The binder covers a patch of a ferrous iron transporter FeoA-like domain-containing protein from Phycisphaerales, made up of β-strands, their adjoining loops and nearby helices. The surface mixes hydrophobic and charged side chains with exposed backbone. The binder is an antibody Fv.

Target sequence: MVATESQQVYTVGVIVTEPTRTKPIRLTQLAQGQSARLDSSSLPDIQTEELRAMGLGPECELRVCKMGEPCIIWLGSGAGGCRIALAKKLADHLHVRPC

Starting design: VH: QVQLVQSGAEVKKPGSSVKVSCKASGGNYGYSYWGWVRQAPGQGLEWVGSVLPVFGDPNYARKFQGRVTITADKSSNIAYMELTSLRFEDTAVYYCARTSVKELSTGIVRAQDGLTVWGQGTTVTVSS VL: QSALTQPPSASGSPGQSVTISCTGTYNDKEYIEYVSWYQQHAGKVPKLMIFENSKRPSGVPDRFSGSKSGNTASLTVSGLQAEDEADYYCSSENEISPIYVFGGGTKLTVL

Structure prediction before any mutation:
């Protein structure tokens, strides 16, 4: 039951769907070394905005450095990125699309 | 400024154990990696282990597995390293050190690579 | 267990540049290692000079620079000064585990 948002893009009266996209999963379902992009957050707005300010968004590829307590993820590309440690309970509220 | 102050020098016999403390002043200690690094006389730096206090799980260098216990007390900002079954080659200066981190909110930490803050070192001498 | 190999010594005259290498053994080909460099004067505690391969902490002069190419990191000290005489250690961690592995150290002598 995921297709509604990804199916509804209006451009000059034309609906464009995004076929073949992977289904969102929880960040905590990724394995160590996997990459993904943020799909949605159910965290409170303050925490969601803090993560977005560090670059966690649909436009940025993340990579799982360690899945556990804490969950450690890499944001960004090359030498310009950063490592974020997340409590697992917070990571459970982030849905991602695997790359 | 963050400072790390370690407990005083120890003289120990082979087969005994030592517990070194490291107290931090200032900063957020629940989300920092606390590293323990030792240096034997005339030798290089050697990583012993580390802990991230808010999450509780220590990580040890393989050669110390089974002899070292690293803990941290989140409420008092003190980390500990205990080394058991001491040998003559354990004679060294033991440093605690910490990454520079920025806590954004509870459970979200941006970590920086590298040990930016170092304690003064604790000399442990193992002799009979 | 993996070793970071450094030359045991290096030397230069005041005003010259010296480069110290740090070469690792890859044990996990899926992950990138990040290298830090530490300076230790005799009898003093180590000081972080470079992190994340090439970044300088606040207060470190820009004559200290770091780079990494493949499996080899380099620390370059330009405009060499007498106070640069110290031991230098590289260290690394991978993106999965925040553990620290140190090289054997390089004694830099200013002639």
């Amino acid at each position: 039951m995921v297709a509604t948002e990804s199916q509804q893009v209006y451009t000059v009266g034309v609906i464009v769907t995004e076929p073949t996209r992977t289904k969102p999963i929880r960040l905590t379902q990724l394995a160590q070394g996997q990459s993904a992009r943020l799909d949605s957050s159910s965290l409170p707005d303050i925490q969601t905005e803090e993560l977005r300010a560090m670059g966690l968004g649909p436009e940025c590829e993340l990579r799982v450095c360690k899945m556990g307590e804490p969950c450690i993820i890499w944001l960004g590309s090359g030498a310009g990125g950063c490592r974020i440690a997340l409590a697992k309970k917070l990571a459970d509220h982030l849905h991602v699309r695997p790359c | 400024q963050v400072q790390l102050v370690q407990s005083g020098a120890e003289v120990k016999k082979p087969g005994s154990s030592v517990k070194v403390s490291c107290k931090a002043s200032g900063g957020n200690y629940g989300y920092s990696y606390w590293g323990w690094v030792r240096q034997a006389p005339g030798q290089g730096l050697e990583w012993v282990g580390s802990v991230l206090p808010v999450f509780g799980d220590p990580n040890y260098a393989r050669k110390f597995q089974g002899r070292v216990t690293i803990t941290a007390d989140k409420s008092s900002n003190i980390a500990y390293m205990e080394l058991t079954s001491l040998r003559f080659e354990d004679t060294a200066v033991y440093y605690c050190a910490r990454t520079s981190v920025k806590e954004l909110s509870t459970g979200i930490v941006r970590a920086q690579d590298g040990l930016t803050v170092w304690g003064q070192g604790t000399t442990v001498t193992v002799s009979s | 267990q993996s070793a970071l190999t450094q030359p045991p010594s290096a030397s230069g005259s005041p005003g010259q540049s010296v480069t110290i290498s740090c070469t690792g053994t890859y044990n996990d080909k899926e992950y990138i290692e990040y290298v830090s460099w530490y300076q230790q004067h005799a009898g003093k505690v180590p000081k972080l000079m470079i992190f994340e391969n090439s970044k300088r902490p606040s207060g470190v002069p820009d004559r200290f620079s770091g780079s990494k190419s493949g499996n080899t990191a380099s620390l370059t000290v330009s405009g060499l000064q007498a106070e640069d005489e110290a031991d230098y250690y590289c260290s690394s961690e991978n993106e999965i585990s925040p553990i620290y592995v140190f090289g054997g150290g390089t004694k830099l002598t200013v002639l």

Residues are numbered sequentially along each chain, not by an antibody scheme. All structures, and all verdicts on binding, are computed rather than measured. Each round modifies the best design so far, called the incumbent, and is compared with it.

In the starting model, CDR-H3 runs along the target strand spanning Cys82 to Leu86 and reaches the helices beside it. CDR-H2 meets the loop around target Pro70, while the light chain lies near target Arg63 and Trp74.

## Round 1: light-chain 31

Light-chain Tyr31His, in CDR-L1, leaves predicted binding essentially unchanged, and the starting design remains the incumbent. Neither ring makes a lasting contact with the target. A hydrogen bond from light-chain Lys55 to the backbone of target Ala79 disappears at no apparent cost.

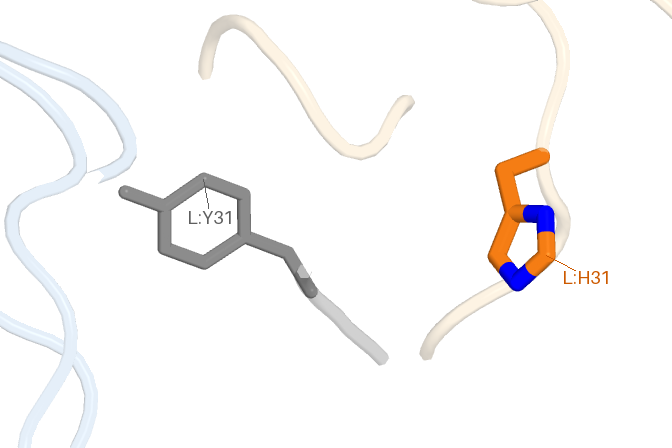
Light-chain Tyr31His, with the old binder laid onto the new pose and no target residue near enough to draw; close-ups show old side chains in gray, new ones in orange and target residues in blue. Here and below, any dashes link polar atoms that lie close in one sampled model; a bond that most other predictions lack is treated as absent in the text.

## Round 2: light-chain 34

Light-chain Tyr34Leu, also in CDR-L1, is predicted to bind about as well as the incumbent and is not kept. Tyrosine rests against target Trp74, whereas leucine only grazes Trp74 and Ala79. The aromatic contact therefore seems dispensable.

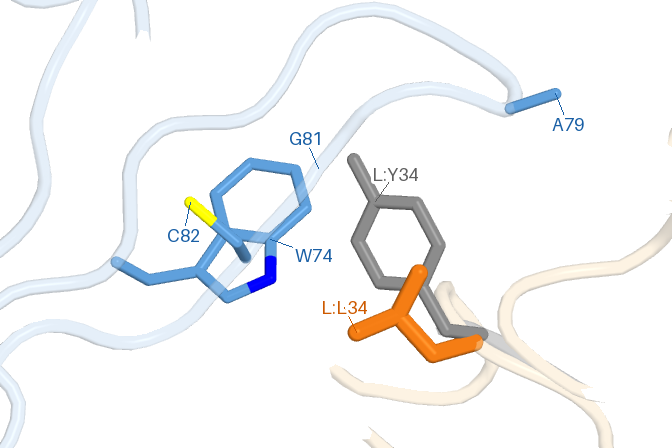
Light-chain Tyr34Leu near target Trp74, Ala79, Gly81 and Cys82, with the old binder laid onto the new pose.

## Round 3: heavy-chain 55

The calculation is indifferent to heavy-chain Phe55Thr in CDR-H2, so the incumbent stands. Phenylalanine covers target Glu69 and Pro70, while the smaller threonine just brushes Glu69. The backbone hydrogen bond from light-chain Asn94 to target Arg83 also goes, suggesting that neither interaction is essential.

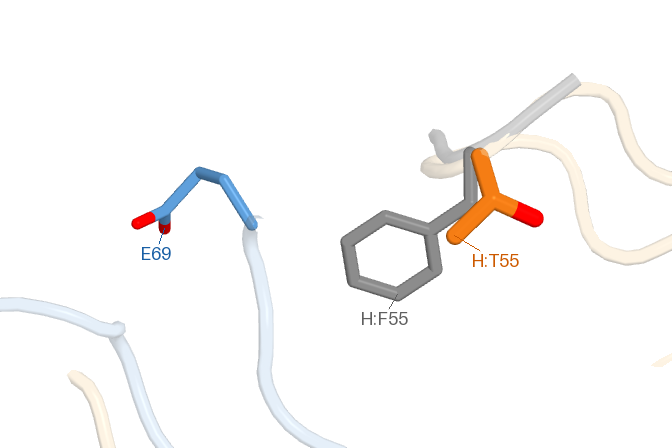
Heavy-chain Phe55Thr beside target Glu69, with the old binder laid onto the new pose.

## Round 4: light-chain 94 and 96

Together, light-chain Asn94Phe and Ile96Tyr in CDR-L3 are expected neither to help nor to hurt, and both are dropped. Position 94 loses its backbone hydrogen bond to target Arg83. Position 96 leaves target Gln32 and Cys65 to lie against and hydrogen-bond with Arg63, and light-chain Tyr34 gains a hydrogen bond to target Trp74. The gains and losses may cancel, or may all be minor.

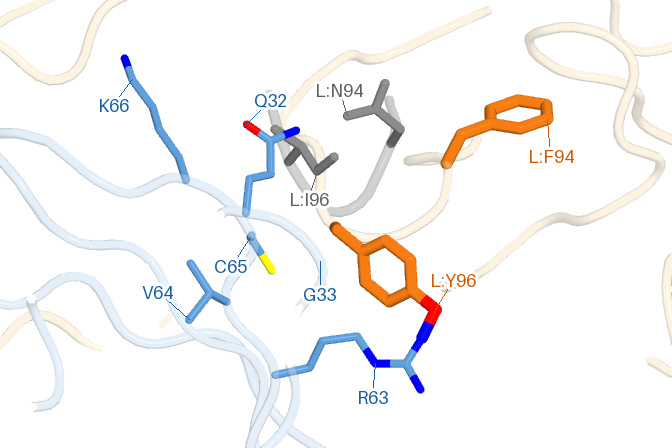
Light-chain Asn94Phe and Ile96Tyr near target Gln32, Arg63, Cys65 and Lys66.

## Round 5: heavy-chain 110 and light-chain 31

Heavy-chain Arg110Phe in CDR-H3, combined with light-chain Tyr31His, is predicted to destabilize the complex and is discarded. In the incumbent, Arg110 lies against target Met54 and Cys82; the variant cannot be placed reliably. Because Tyr31His alone was neutral, phenylalanine is the likelier cause. A rigid ring may fit poorly where a flexible chain with a polar tip sat.

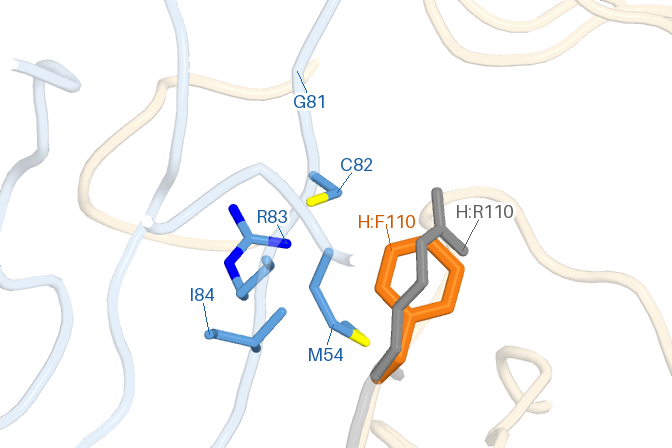
Heavy-chain Arg110Phe near target Met54, Cys82 and Ile84.

## Round 6: heavy-chain 110 and light-chain 94

With heavy-chain Arg110Gly and light-chain Asn94Leu, predicted binding is weaker, and the incumbent is retained. No dependable binding mode emerges. Glycine removes the side chain that met target Met54 and Cys82 and may loosen CDR-H3, but the leucine, at a position that bonded to target Arg83, could also contribute.

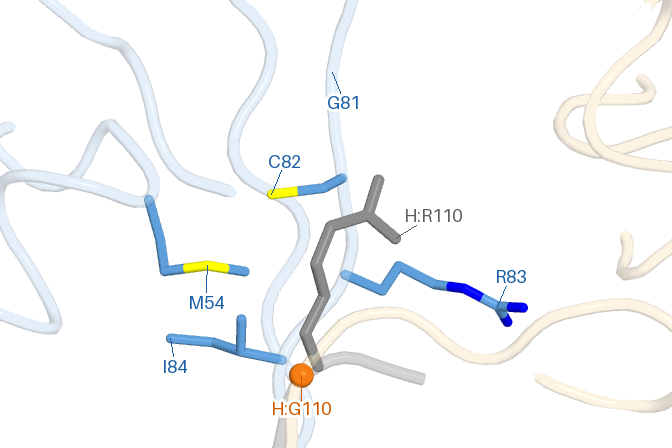
Heavy-chain Arg110Gly near target Met54, Cys82 and Ile84.

## Round 7: heavy-chain 55 and 110

Heavy-chain Phe55Leu with Arg110Leu is strongly disfavored by the calculation and is set aside. The variant's position on the target is uncertain, so its contacts cannot be read. The earlier tolerance of threonine at 55 points tentatively to position 110, where branched, nonpolar leucine may be a poor substitute for arginine.

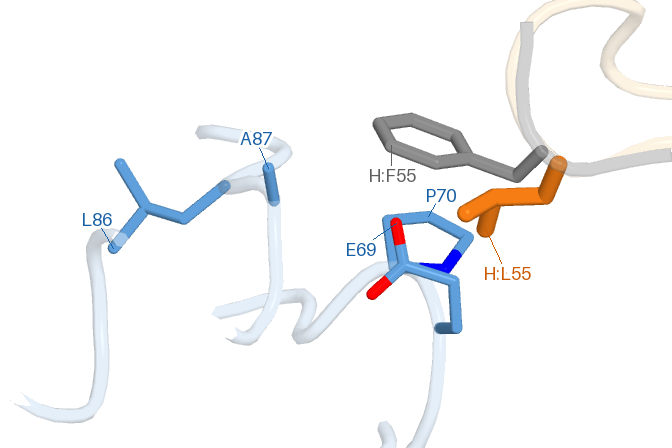
Heavy-chain Phe55Leu with target Glu69, Pro70, Leu86 and Ala87, the variant laid onto the earlier design's pose.

## Round 8: heavy-chain 107 and 109

The CDR-H3 pair heavy-chain Gly107Ala and Val109Leu is predicted to bind worse and is not adopted. The original residues form backbone-to-backbone hydrogen bonds with target Ala87 and Ala85, respectively, and the variant has no well-defined placement. Such strand-like pairing needs precise geometry, which either larger side chain might disturb.

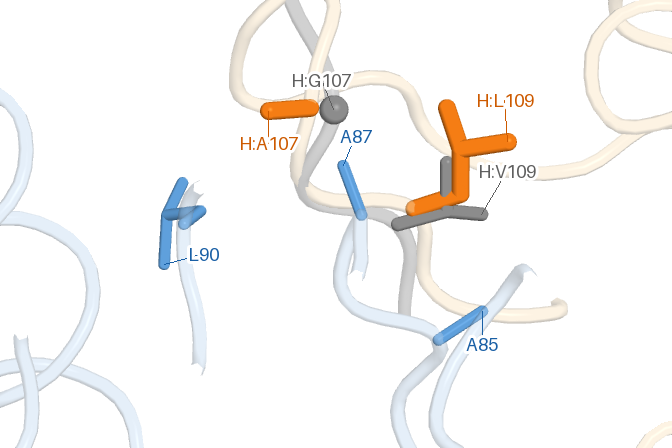
Heavy-chain Gly107Ala and Val109Leu near target Ala85, Ala87 and Leu90.

## Round 9: heavy-chain 108 and light-chain 52

Heavy-chain Ile108Val in CDR-H3 and light-chain Glu52Tyr in CDR-L2 are together expected to hurt, leaving the incumbent in place. Ile108 nestles among target Gln47, Leu51, Leu86 and Leu90, while Glu52 only skims target Ala79 and Gly81. The variant's model is unreliable. Valine may underfill the largely hydrophobic pocket, though crowding by tyrosine cannot be excluded.

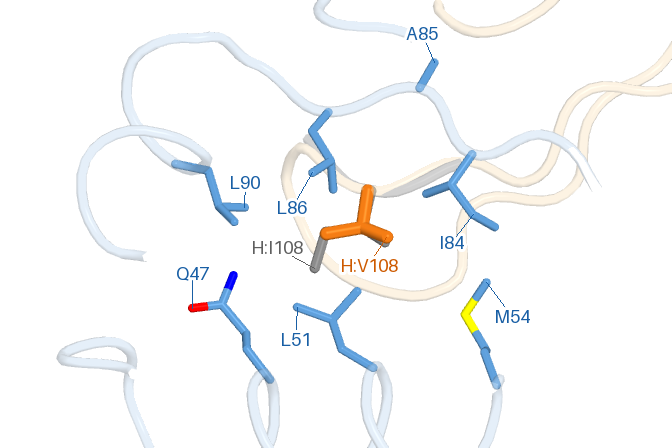
Heavy-chain Ile108Val among target Gln47, Leu51, Leu86 and Leu90.

## Round 10: light-chain 96

Light-chain Ile96Val makes no appreciable difference to predicted binding and is not carried forward. The shorter side chain keeps only a faint touch with target Gln32 and Cys65, so close packing here appears to contribute little.

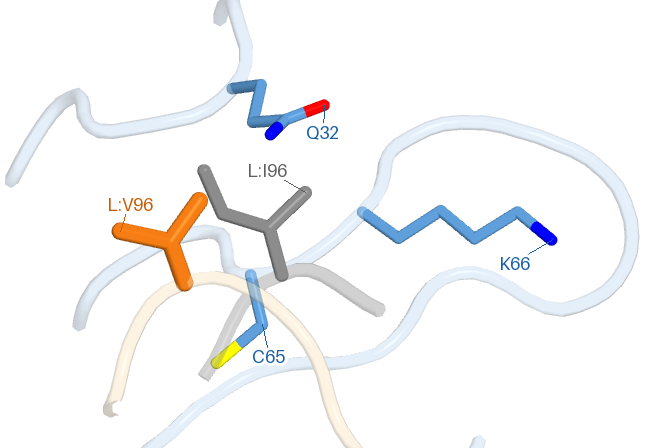
Light-chain Ile96Val beside target Gln32, Cys65 and Lys66.

## Round 11: heavy-chain 107

On its own, heavy-chain Gly107Ala is predicted to destabilize the complex severely, and it is rejected. Glycine pairs with the backbone of target Ala87, whereas the alanine variant finds no trustworthy binding mode. The site may require glycine's small size or its backbone freedom. This substitution could account for the loss in round 8, although the contacts do not explain why that pair fared less badly.

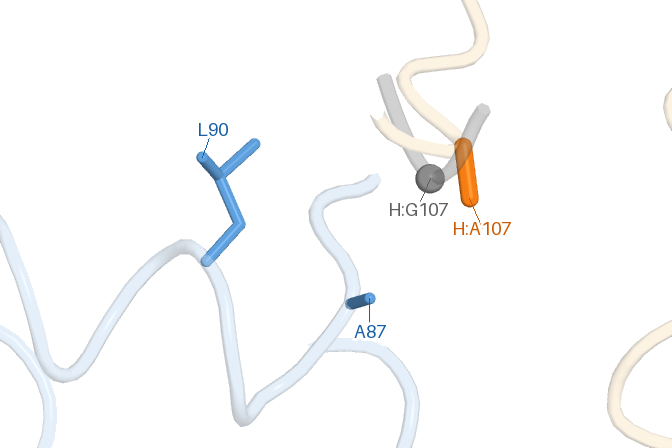
Heavy-chain Gly107Ala beside target Ala87 and Leu90.

## Round 12: heavy-chain 55 and light-chain 96

Predicted binding holds level with heavy-chain Phe55Trp and light-chain Ile96His, so neither is kept. Tryptophan retains target Pro70 and trades Glu69 for Lys66, Gly68 and Ile72. Histidine gives up the snug fit against target Gln32 and Cys65 for glancing contact with Arg63 and Cys65. As in rounds 2, 3, 4 and 10, the light-chain Lys55 hydrogen bond is absent without evident penalty.

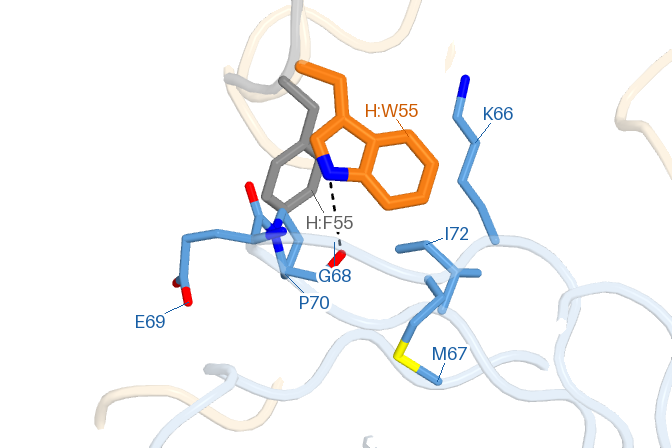
Heavy-chain Phe55Trp near target Lys66, Gly68, Pro70 and Ile72, with the old binder laid onto the new pose.

## Round 13: heavy-chain 111

Heavy-chain Ala111Leu, in CDR-H3, is predicted to stabilize the complex greatly, and the variant becomes the incumbent. Alanine offers only a backbone-to-backbone hydrogen bond with target Arg83. Leucine preserves that bond and adds side-chain packing against target Ile72 and Arg83. It probably buries nonpolar surface on the strands that a methyl group cannot reach.

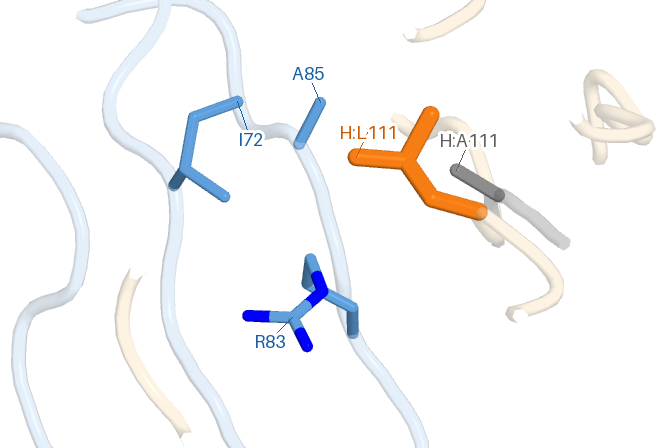
Heavy-chain Ala111Leu with target Ile72, Arg83 and Ala85.

## Round 14: heavy-chain 108 and light-chain 34

Predicted binding is much weaker when heavy-chain Ile108Gln and light-chain Tyr34Asn are added to the Leu111 incumbent, and both are discarded. The original residues meet the pocket around target Leu51 and the ring of target Trp74, respectively; the variant cannot be positioned with confidence. A polar amide is plausibly costly among leucines, which would fit round 9, but neither round isolates position 108.

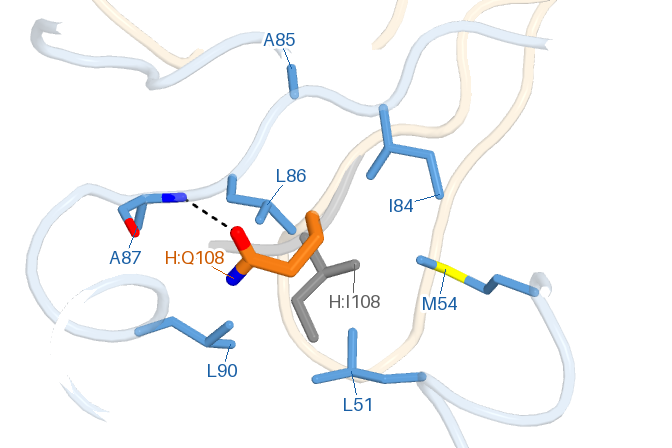
Heavy-chain Ile108Gln among target Leu51, Met54, Leu86 and Leu90.

## Round 15: heavy-chain 55 and 107

The calculation disfavors heavy-chain Phe55Tyr with Gly107Pro, and the incumbent stays. Phe55 spans target Lys66, Gly68, Glu69, Pro70 and Ile72 in the incumbent, and tyrosine keeps all but Ile72. Proline retains the backbone hydrogen bond to target Ala87 and presses against Ala87 and Leu90.

Elsewhere, heavy-chain Ser105 gains a backbone hydrogen bond to target Glu50, light-chain Glu33 meets target Trp74, and light-chain Tyr34 bonds to the backbone of target Gly81. These contacts do not explain the decline. Strain from replacing glycine is possible, consistent with round 11.

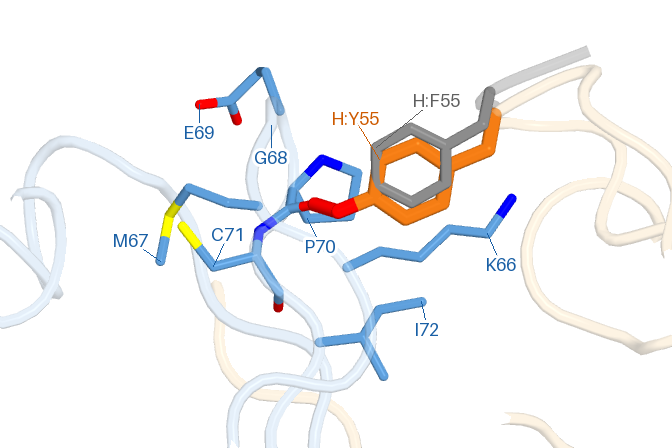
Heavy-chain Phe55Tyr near target Lys66, Gly68, Glu69, Pro70 and Ile72.

## Round 16: heavy-chain 56 and 110

Heavy-chain Gly56Asn in CDR-H2, together with Arg110Gln, is predicted to bind better, and both substitutions enter the incumbent. Position 56 makes no persistent target contact before or after. Arg110 now lies against target Cys82 and Ile84, and glutamine keeps only Ile84, so added contact at these positions does not explain the gain.

Unlike phenylalanine, glycine and leucine, glutamine shares arginine's unbranched stem and polar end, which may suit this site. Asparagine could also act through the shape of its loop, and neither substitution can be credited alone.

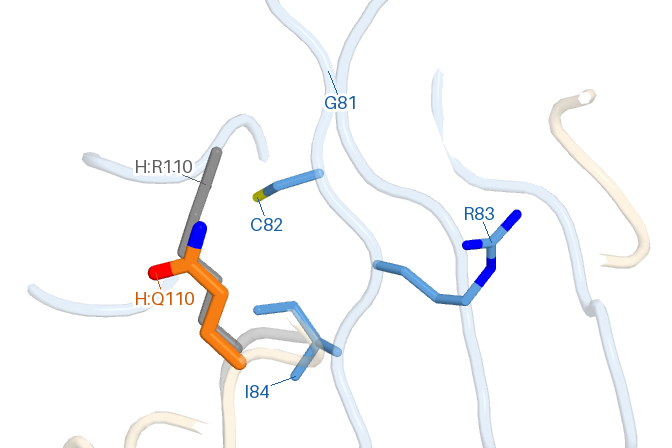
Heavy-chain Arg110Gln beside target Gly81, Cys82, Arg83 and Ile84.

## The final design

The best design overall carries heavy-chain Gly56Asn, Arg110Gln and Ala111Leu, with the light chain unchanged. It is predicted to bind far better than the starting design, and its modelled interface is moderately confident.

Final design: VH: QVQLVQSGAEVKKPGSSVKVSCKASGGNYGYSYWGWVRQAPGQGLEWVGSVLPVFNDPNYARKFQGRVTITADKSSNIAYMELTSLRFEDTAVYYCARTSVKELSTGIVQLQDGLTVWGQGTTVTVSS VL: QSALTQPPSASGSPGQSVTISCTGTYNDKEYIEYVSWYQQHAGKVPKLMIFENSKRPSGVPDRFSGSKSGNTASLTVSGLQAEDEADYYCSSENEISPIYVFGGGTKLTVL

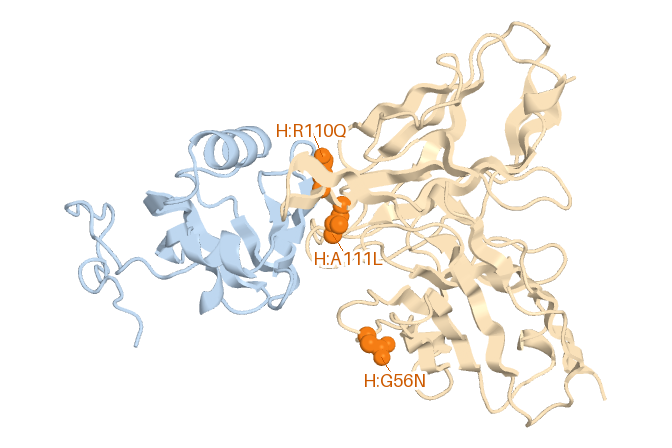
The final complex, with the target in pale blue, the binder in pale orange and side chains that differ from the start as orange spheres.

## What the target wants

The predictions favor a CDR-H3 that pairs with the target backbone, through heavy-chain Gly107, Val109 and Leu111 opposite target Ala87, Ala85 and Arg83. They favor glycine at 107, and leucine over alanine at 111, where it covers target Ile72, Arg83 and Ala85. On the evidence of paired substitutions, they also favor isoleucine at 108, in the pocket lined by target Leu51, Leu86 and Leu90, and a long, polar side chain at 110.

Around this core, heavy-chain Asp57 and Asp113 form salt bridges with target Lys66 and Arg83, as light-chain Glu95 does with target Arg63. Heavy-chain Leu104 meets target Met54, and heavy-chain Ser105 bonds to target Glu50. None of these binder residues is varied, so their importance is untested. Heavy-chain 55 and light-chain 31, 34, 94 and 96 each tolerate at least one replacement, without predicted gain.

In the heavy chain, the predictions argue most clearly against alanine at 107. Less directly, they argue against proline there, a smaller or polar residue at 108, and phenylalanine, leucine or glycine at 110.